User: How can a binder hold a surface where small, greasy side chains and exposed backbone lie among charged residues? The target is a CinA family protein from Alteromonadaceae, and the binder is a 90-residue minibinder.

Target: MTYLKENTKTALESIAQFCIEKELSVSCAESCTAGGIAYALTEIEGASSWFKESYVTYANSAKMHLVYVDEEILNKHGAVSEQTVVAMVKGCCARAAADIGISVSGIAGPGGGSEEKPVGTVWFAWSVAGEVVTAKQIFPGDRTAVRQAAIDFAITELAQQLIRR

Starting design: RSLKERFLARLRAFDDAKLAVFFYMLYYRFRFLKLEDGEKLDHATFDETAAEARKRWNEENKGLPSLFITDEEFEAVMDRFADLLERMLR

The two are predicted to dock like this:
């Protein structure tokens, strides 16, 4: 956890405590973060009791066959969209039978941006007991900075949503 | 055998990814359904909740009718729920 922001470390501890106390499990579907969320979640000692599996869905085909994203959603809305991260989080939760899910899809750069979706655009979804919340962020910095900011945001926002429960 | 274990077995038995996801979402809608003191989840409440979940699913997929839950598909999902419903109503 030495690479994580202090707020992210605190959020990880809160998520772990919540999941252990409530006997809940977490999974995730990651595109641009490439497993970094799963890596962060598993830094907590004893994470194997609440984190069993997750999916790196780096390609669109992986989104379809790993986490059940329908091709029509990808064709109509693109990989970096609210609709895609909603499908990703629902799919990974169903596939893993997880109580809680995180999905992330974005444009870390240096290429791949557009005027409507500039480099740094990242969509998120969280599913907590079947209720889905989404967010969009546009993070500054290079590829590494965007990916790290996305990991931190995904984790800290999940912790905030669990606190509200 | 817990309710969650029974749910998992039925979820993993689905061949259709769309229906598996819908079945998953519907299960959690009932698992976390809050009831007033002394009130039980009954078949009418179950049916209304399932119908609302189907309606919301189709609204969320507006413009993508191949993703809608049809009458036949909905019946198949509800049939898969039958054993679970007995345990959820207790």
């Amino acid at each position: 956890m030495t690479y994580l922001k202090e707020n992210t470390k605190t959020a990880l501890e809160s998520i772990a405590q919540f999941c252990i106390e409530k006997e809940l499990s977490v999974s995730c579907a990651e595109s641009c973060t490439a497993g970094g969320i799963a890596y962060a979640l598993t830094e907590i000692e004893g994470a194997s009791s609440w984190f069993k599996e997750s999916y790196v869905t780096y390609a669109n085909s992986a989104k379809m066959h790993l986490v059940y994203v329908d091709e029509e959603i990808l064709n109509k809305h693109g990989a970096v969209s609210e609709q895609t991260v909603v499908a990703m989080v629902k799919g990974c939760c169903a596939r893993a039978a997880a109580d809680i899910g995180i999905s992330v899809s974005g444009i870390a750069g240096p290429g791949g941006g557009s005027e409507e979706k500039p480099v740094g655009t990242v969509w998120f979804a969280w599913s907590v007991a079947g209720e889905v919340v989404t967010a969009k962020q546009i993070f500054p910095g290079d590829r590494t900075a965007v990916r790290q900011a996305a990991i931190d945001f995904a984790i800290t926002e999940l912790a905030q949503q669990l606190i509200r429960r | 055998r817990s309710l969650k274990e029974r749910f998992l077995a039925r979820l993993r038995a689905f061949d259709d990814a769309k229906l598996a996801v819908f079945f998953y979402m519907l299960y959690y809608r009932f698992r976390f359904l809050k009831l007033e003191d002394g009130e039980k989840l009954d078949h009418a409440t179950f049916d209304e909740t399932a119908a609302e979940a189907r309606k919301r699913w189709n609204e969320e997929n507006k413009g993508l009718p191949s993703l809608f839950i049809t009458d036949e598909e909905f019946e198949a999902v509800m049939d898969r729920f039958a054993d679970l419903l007995e345990r959820m109503l207790r």

Advisor: It has to cover the nonpolar patches while leaving polar groups with partners or water. The binder's second helix lies across target Y68, K90, C93 and A94 and reaches D99, while a binder loop meets target E72, I73 and K76. All structures and outcomes here are computed, and none has been confirmed by experiment.

User: The first candidate makes two swaps in that binder loop, L64H and L67A. L64 rests on target E72, I73 and K76, and L67 on D70 and I73. What happens?

Advisor: It ranks lower than the start and has no reliable predicted pose. Both swaps remove nonpolar cover from target I73, which may matter, but their effects can't be separated.

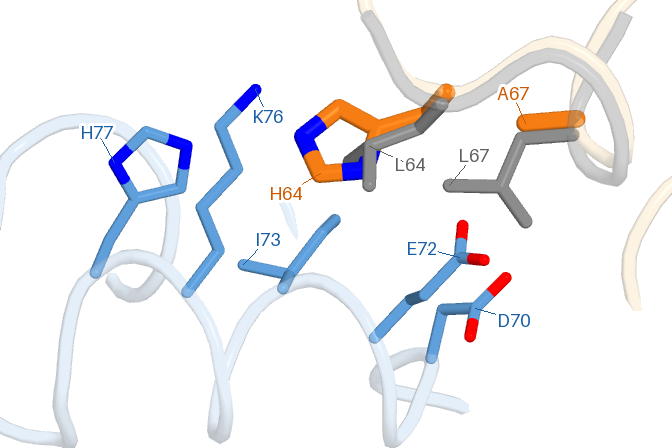
L64H and L67A near target D70, E72, I73 and K76, with old side chains gray, new ones orange and target residues blue. These views use one predicted model apiece and draw its polar contacts as dashes; only those that persist from model to model count as bonds in the text.

User: What about M25Q with E60R? M25, on the second helix, lies against target K90 and G130, and E60, on the third, forms a salt bridge with K90.

Advisor: The pair is predicted to bind far worse, and its placement is uncertain. Arginine would put a positive charge where an acid pairs with the lysine. Repulsion is plausible, though E60R is not tested alone.

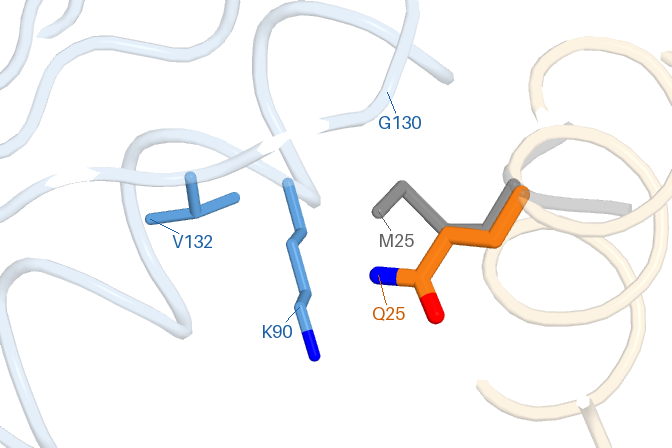
M25Q laid onto the earlier design's pose, beside target K90, G130 and V132.

User: And A20K, on the second helix, where the alanine only grazes target A94?

Advisor: This one ranks higher and becomes the best design so far, so K20 is carried forward. The lysine just brushes target Y68, too little contact to explain the gain.

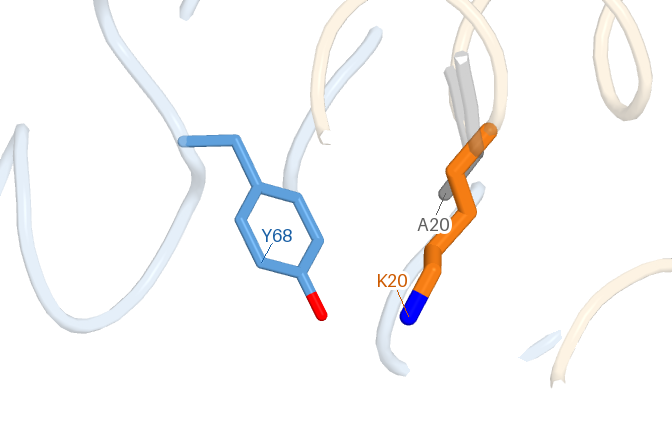
A20K beside target Y68.

User: On the same helix, Y24 sits on target C93 and A94 and hydrogen bonds to the backbone of A98. How does Y24H fare?

Advisor: It ranks far below the best design so far, with no dependable pose. Histidine is shorter and more polar, so it probably cannot both cover the patch and reach that backbone.

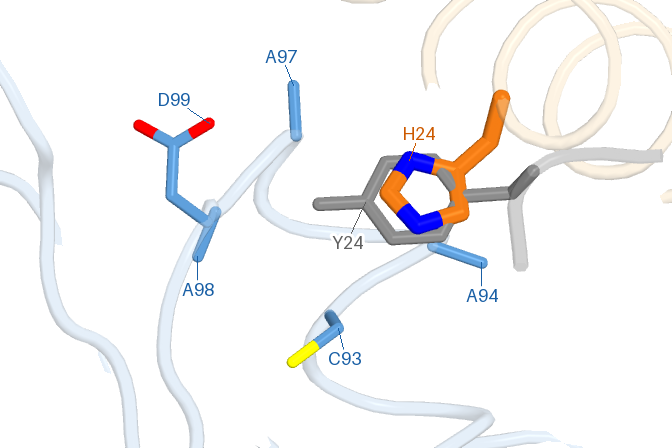
Y24H with target C93, A94, A97, A98 and D99.

User: One turn along, binder Y28 leans on target D99. What does Y28F do?

Advisor: Predicted binding is worse. The phenylalanine still touches D99, and contacts appear elsewhere: binder Y24 with target A98, binder R56 with target E131, and the backbone of binder G63 with target K76. These don't account for the drop, and they show that extra contacts need not raise a design's rank.

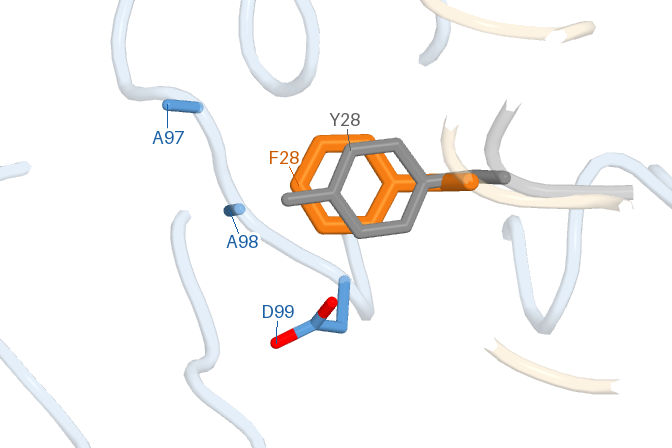
Y28F near target A97, A98 and D99.

User: Suppose M25E replaces the methionine that touches target K90 and G130.

Advisor: The candidate ranks lower. Glutamate forms a salt bridge with K90 but loses G130. Binder E60 already offers that lysine a partner, so a second acid may not repay the cost of shedding its water.

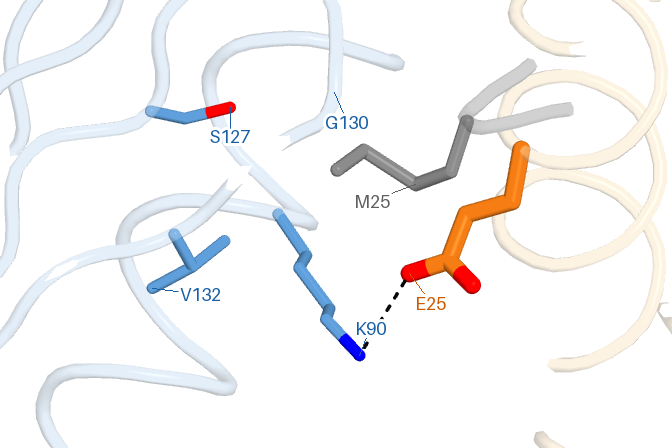
M25E among target K90, S127, G130 and V132.

User: What about Y24I, replacing the ring on target C93 and A94 and its bond to A98?

Advisor: It is predicted to bind much worse, and no trustworthy pose emerges. Isoleucine is short, branched and has no side-chain hydrogen bond to offer, which suggests that greasiness alone is not enough here.

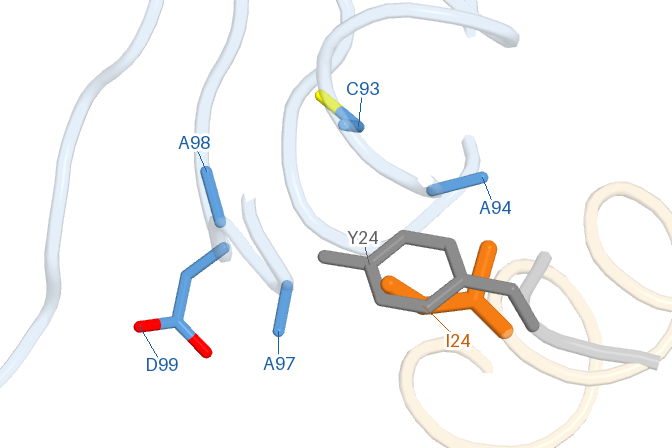
Y24I with target C93, A94, A97, A98 and D99.

User: Another candidate combines Y24H, over that same patch, with F32V. F32 lies farther along the second helix, against target A129.

Advisor: This ranks far lower, again without a clear placement. Y24H does that much on its own, so little can be learned about the valine.

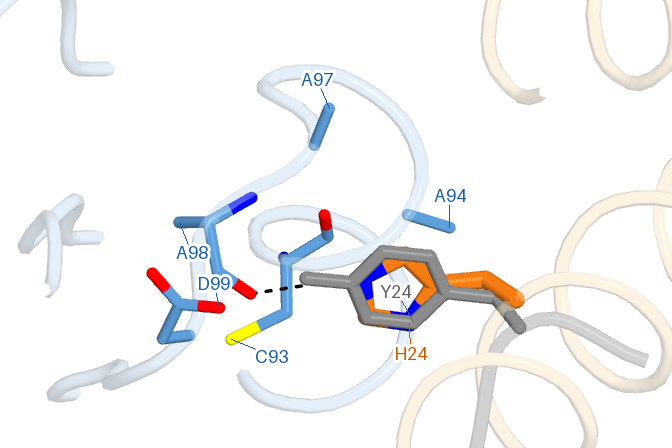
Y24H, from the candidate that also carries F32V, near target C93, A94, A98 and D99.

User: How about M25S with R31N? M25 covers target K90 and G130, while R31, also on the second helix, pairs with target D99.

Advisor: The rank falls a long way. The binder shifts, and neither new residue keeps a stable contact with the target. Both are shorter and asparagine has no charge, so lost packing, the lost salt bridge or both could be responsible.

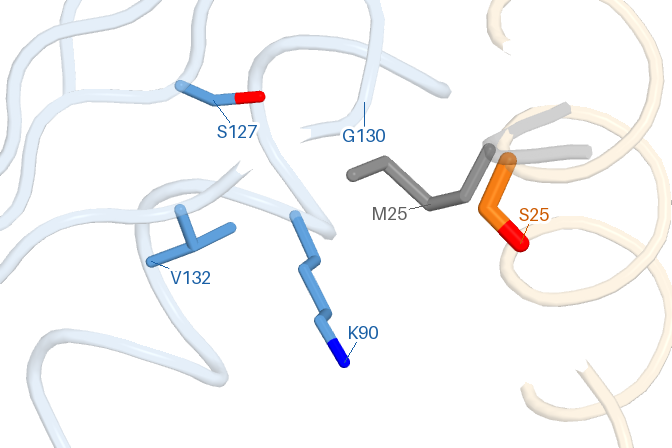
M25S, from the candidate that also carries R31N, near target K90, G130 and V132.

User: Now Y24Q comes with L64V. Y24 has its usual contacts with target C93, A94 and A98, and L64 touches target E72 and I73 in the best design so far.

Advisor: Together they are predicted to bind far worse. Q24 stays on C93 and A94 without the backbone bond, and V64 reaches only E72. Binder Y28 gains target A98 and binder G63 bonds to target K76, but the losses at either swapped position may outweigh these.

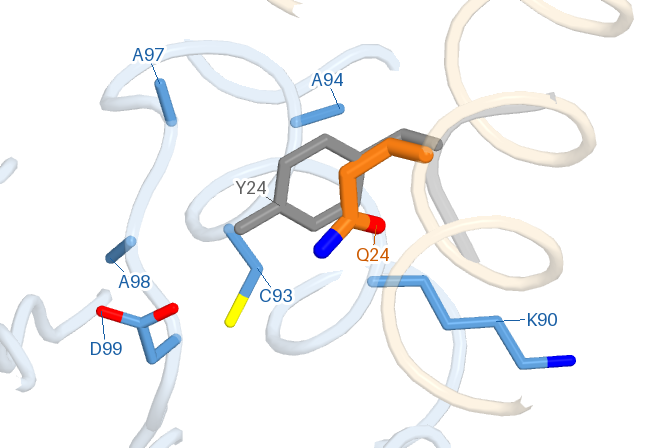
Y24Q, from the candidate that also carries L64V, near target C93, A94 and A98.

User: And Y24W, with a larger ring in the tyrosine's place by target C93, A94 and A98?

Advisor: It ranks lower, though the drop is smaller than with histidine or isoleucine. Tryptophan covers C93 and A94 and adds K90, but lacks the bond to A98. A broad ring seems to do part of the job, with tyrosine's hydroxyl likely supplying the rest.

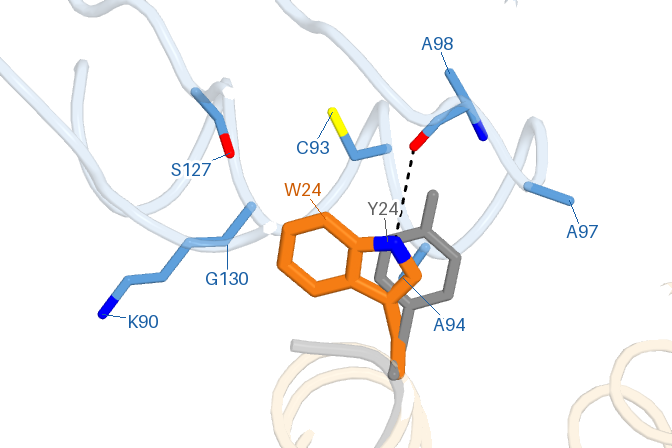
Y24W among target K90, C93, A94 and A98.

User: Back in the loop, what does L64I do where leucine meets target E72 and I73?

Advisor: It is predicted to bind far better, and I64 joins K20 in the best design so far. Isoleucine touches K76 as well as E72 and I73. Binder G63 gains a backbone hydrogen bond to K76, while binder S66 loses its bond to E72. Branching nearer the backbone may seat the loop more snugly. The G63 bond also appears in lower-ranking candidates, so it is unlikely to be the whole explanation.

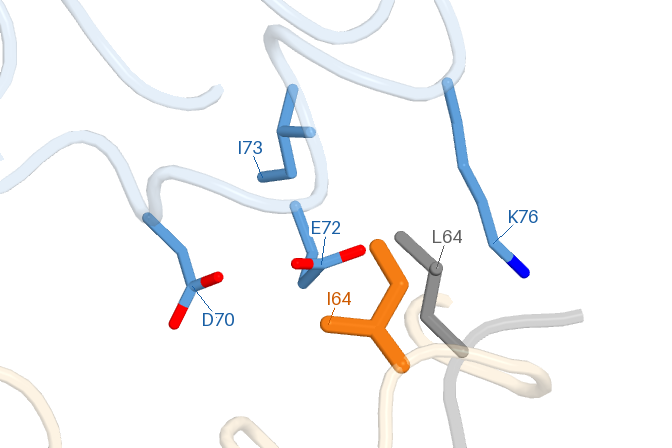
L64I beside target D70, E72, I73 and K76.

User: Next is M25Q with F68V. M25 contacts target K90 and G130, and binder F68, in the loop, has no lasting target contact.

Advisor: That candidate ranks lower. Q25 keeps only K90, and V68 stays off the target. Binder Y28 trades its hydrogen bond with target D99 for one to the A98 backbone and touches G130. Binder Y24 gains target A97, and I64 loses K76. F68 might support the loop from within, but it is not changed alone.

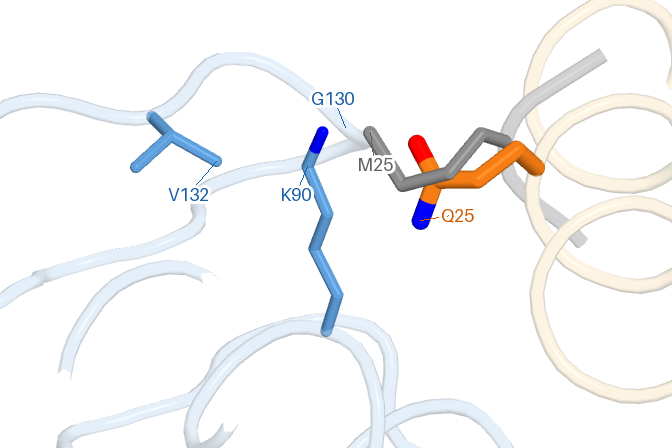
M25Q, from the candidate that also carries F68V, near target K90, G130 and V132.

User: What about Y28L with N61M? Y28 now hydrogen bonds to target D99 and lies against D99 and A129. N61, on the third helix, makes no consistent target contact.

Advisor: The pair ranks higher, and both swaps enter the best design so far. L28 fits against D99 and G130, and M61 reaches target I73. Binder Y24 adds packing on target A97, and both it and binder K4 bond to that residue's backbone. K4 gives up its salt bridge with D99, and binder S66 loses a bond to target D70. More cover on I73 or a better fit at position 28 could explain the gain, and neither swap can claim it alone.

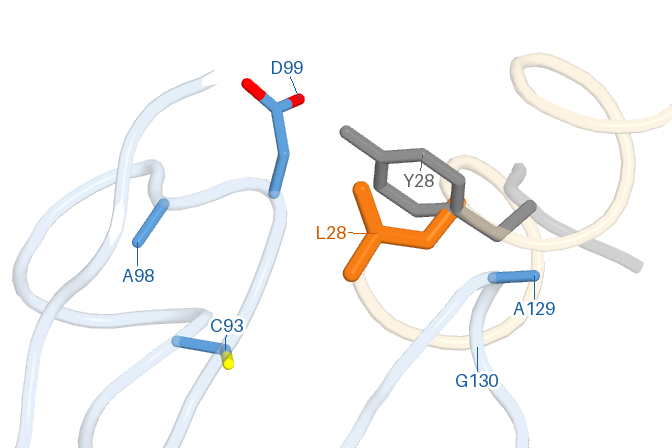
Y28L, from the candidate that also carries N61M, near target A98, D99, A129 and G130.

User: What does M25Q do by itself, with methionine still on target K90 and G130?

Advisor: The rank is about the same, so M25 stays. Glutamine keeps K90 and loses G130, while binder R31 adds packing on target D99. A long, neutral side chain appears sufficient. This casts suspicion on E60R and F68V in the earlier pairs, although those start from different designs.

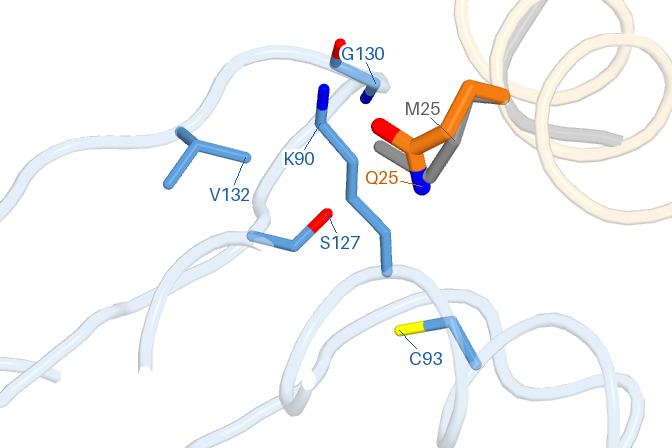
M25Q among target K90, C93, S127, G130 and V132.

User: And M25Q, at that same K90 and G130 site, together with T70S? Binder T70 is a loop residue with no regular target contact.

Advisor: Predicted binding is essentially unchanged, and neither swap is kept. Q25 and R31 behave as they do with M25Q alone, and S70 stays clear of the target. The threonine's extra methyl group seems to matter little.

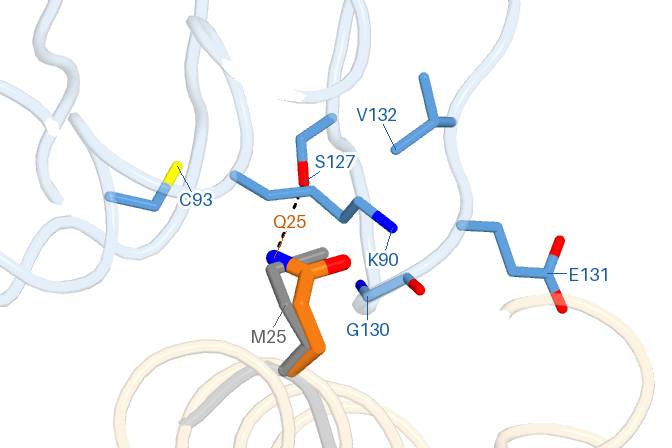
M25Q, from the candidate that also carries T70S, near target K90, G130 and E131.

User: What happens with M61N and I64L, which restore two starting residues? M61 lies on target I73, and I64 on E72, I73 and K76.

Advisor: The candidate is predicted to bind worse, so M61 and I64 remain. N61 hardly reaches I73, while L64 touches the same three residues as isoleucine. Thinner cover on I73 and a subtler change of fit at position 64 may both contribute.

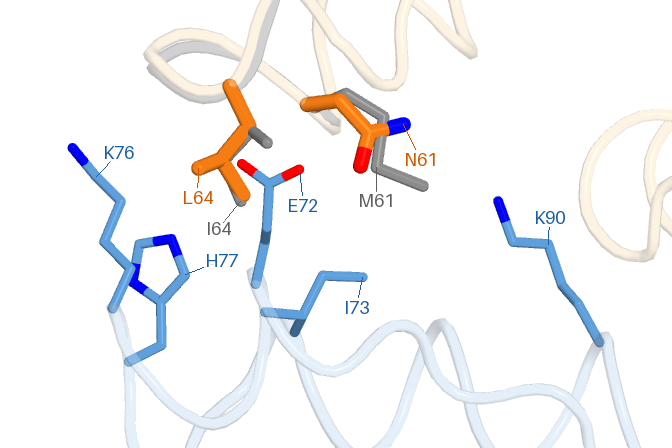
M61N and I64L near target E72, I73, K76 and H77.

User: Which design comes out best, and what does this target want from a binder?

Advisor: The best carries A20K, Y28L, N61M and L64I. It ranks far higher than the start, with a confidently predicted interface.

Final design: RSLKERFLARLRAFDDAKLKVFFYMLYLRFRFLKLEDGEKLDHATFDETAAEARKRWNEEMKGIPSLFITDEEFEAVMDRFADLLERMLR

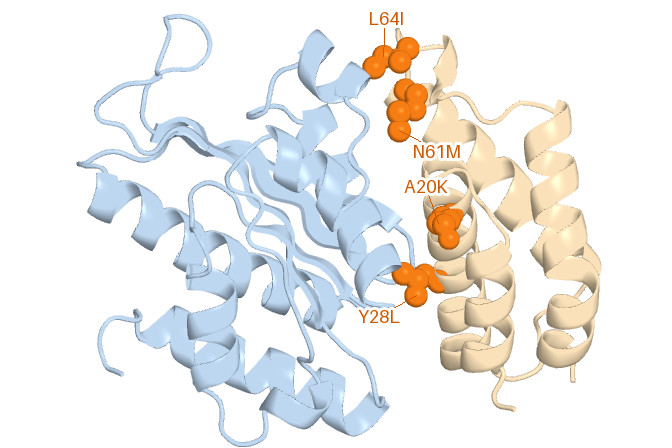
The final complex, with the target pale blue, the binder pale orange and side chains that differ from the start as orange spheres.

The predictions favor tyrosine at binder position 24, covering target C93 and A94 and hydrogen bonding to the backbone of A97 and A98. They also favor nonpolar cover around target I73, with isoleucine at binder position 64, supported by M61 and L67. Leucine suits position 28, at least alongside M61, and lysine is preferred to alanine at 20, near target Y68. Position 25 accepts a long, neutral side chain, either methionine or glutamine.

Around these contacts, the modelled interface pairs opposite charges: binder E60 with target K90, binder R31 with target D99, binder R29 with target E131, and binder E36 with target R165. None of those binder residues is tested individually.

The predictions argue against replacing binder Y24, placing an acid at 25 or using phenylalanine at 28. More tentatively, since the evidence comes from paired swaps, they discourage reversing the charge at 60, shortening 25 and 31 together, or putting smaller or more polar residues around target I73.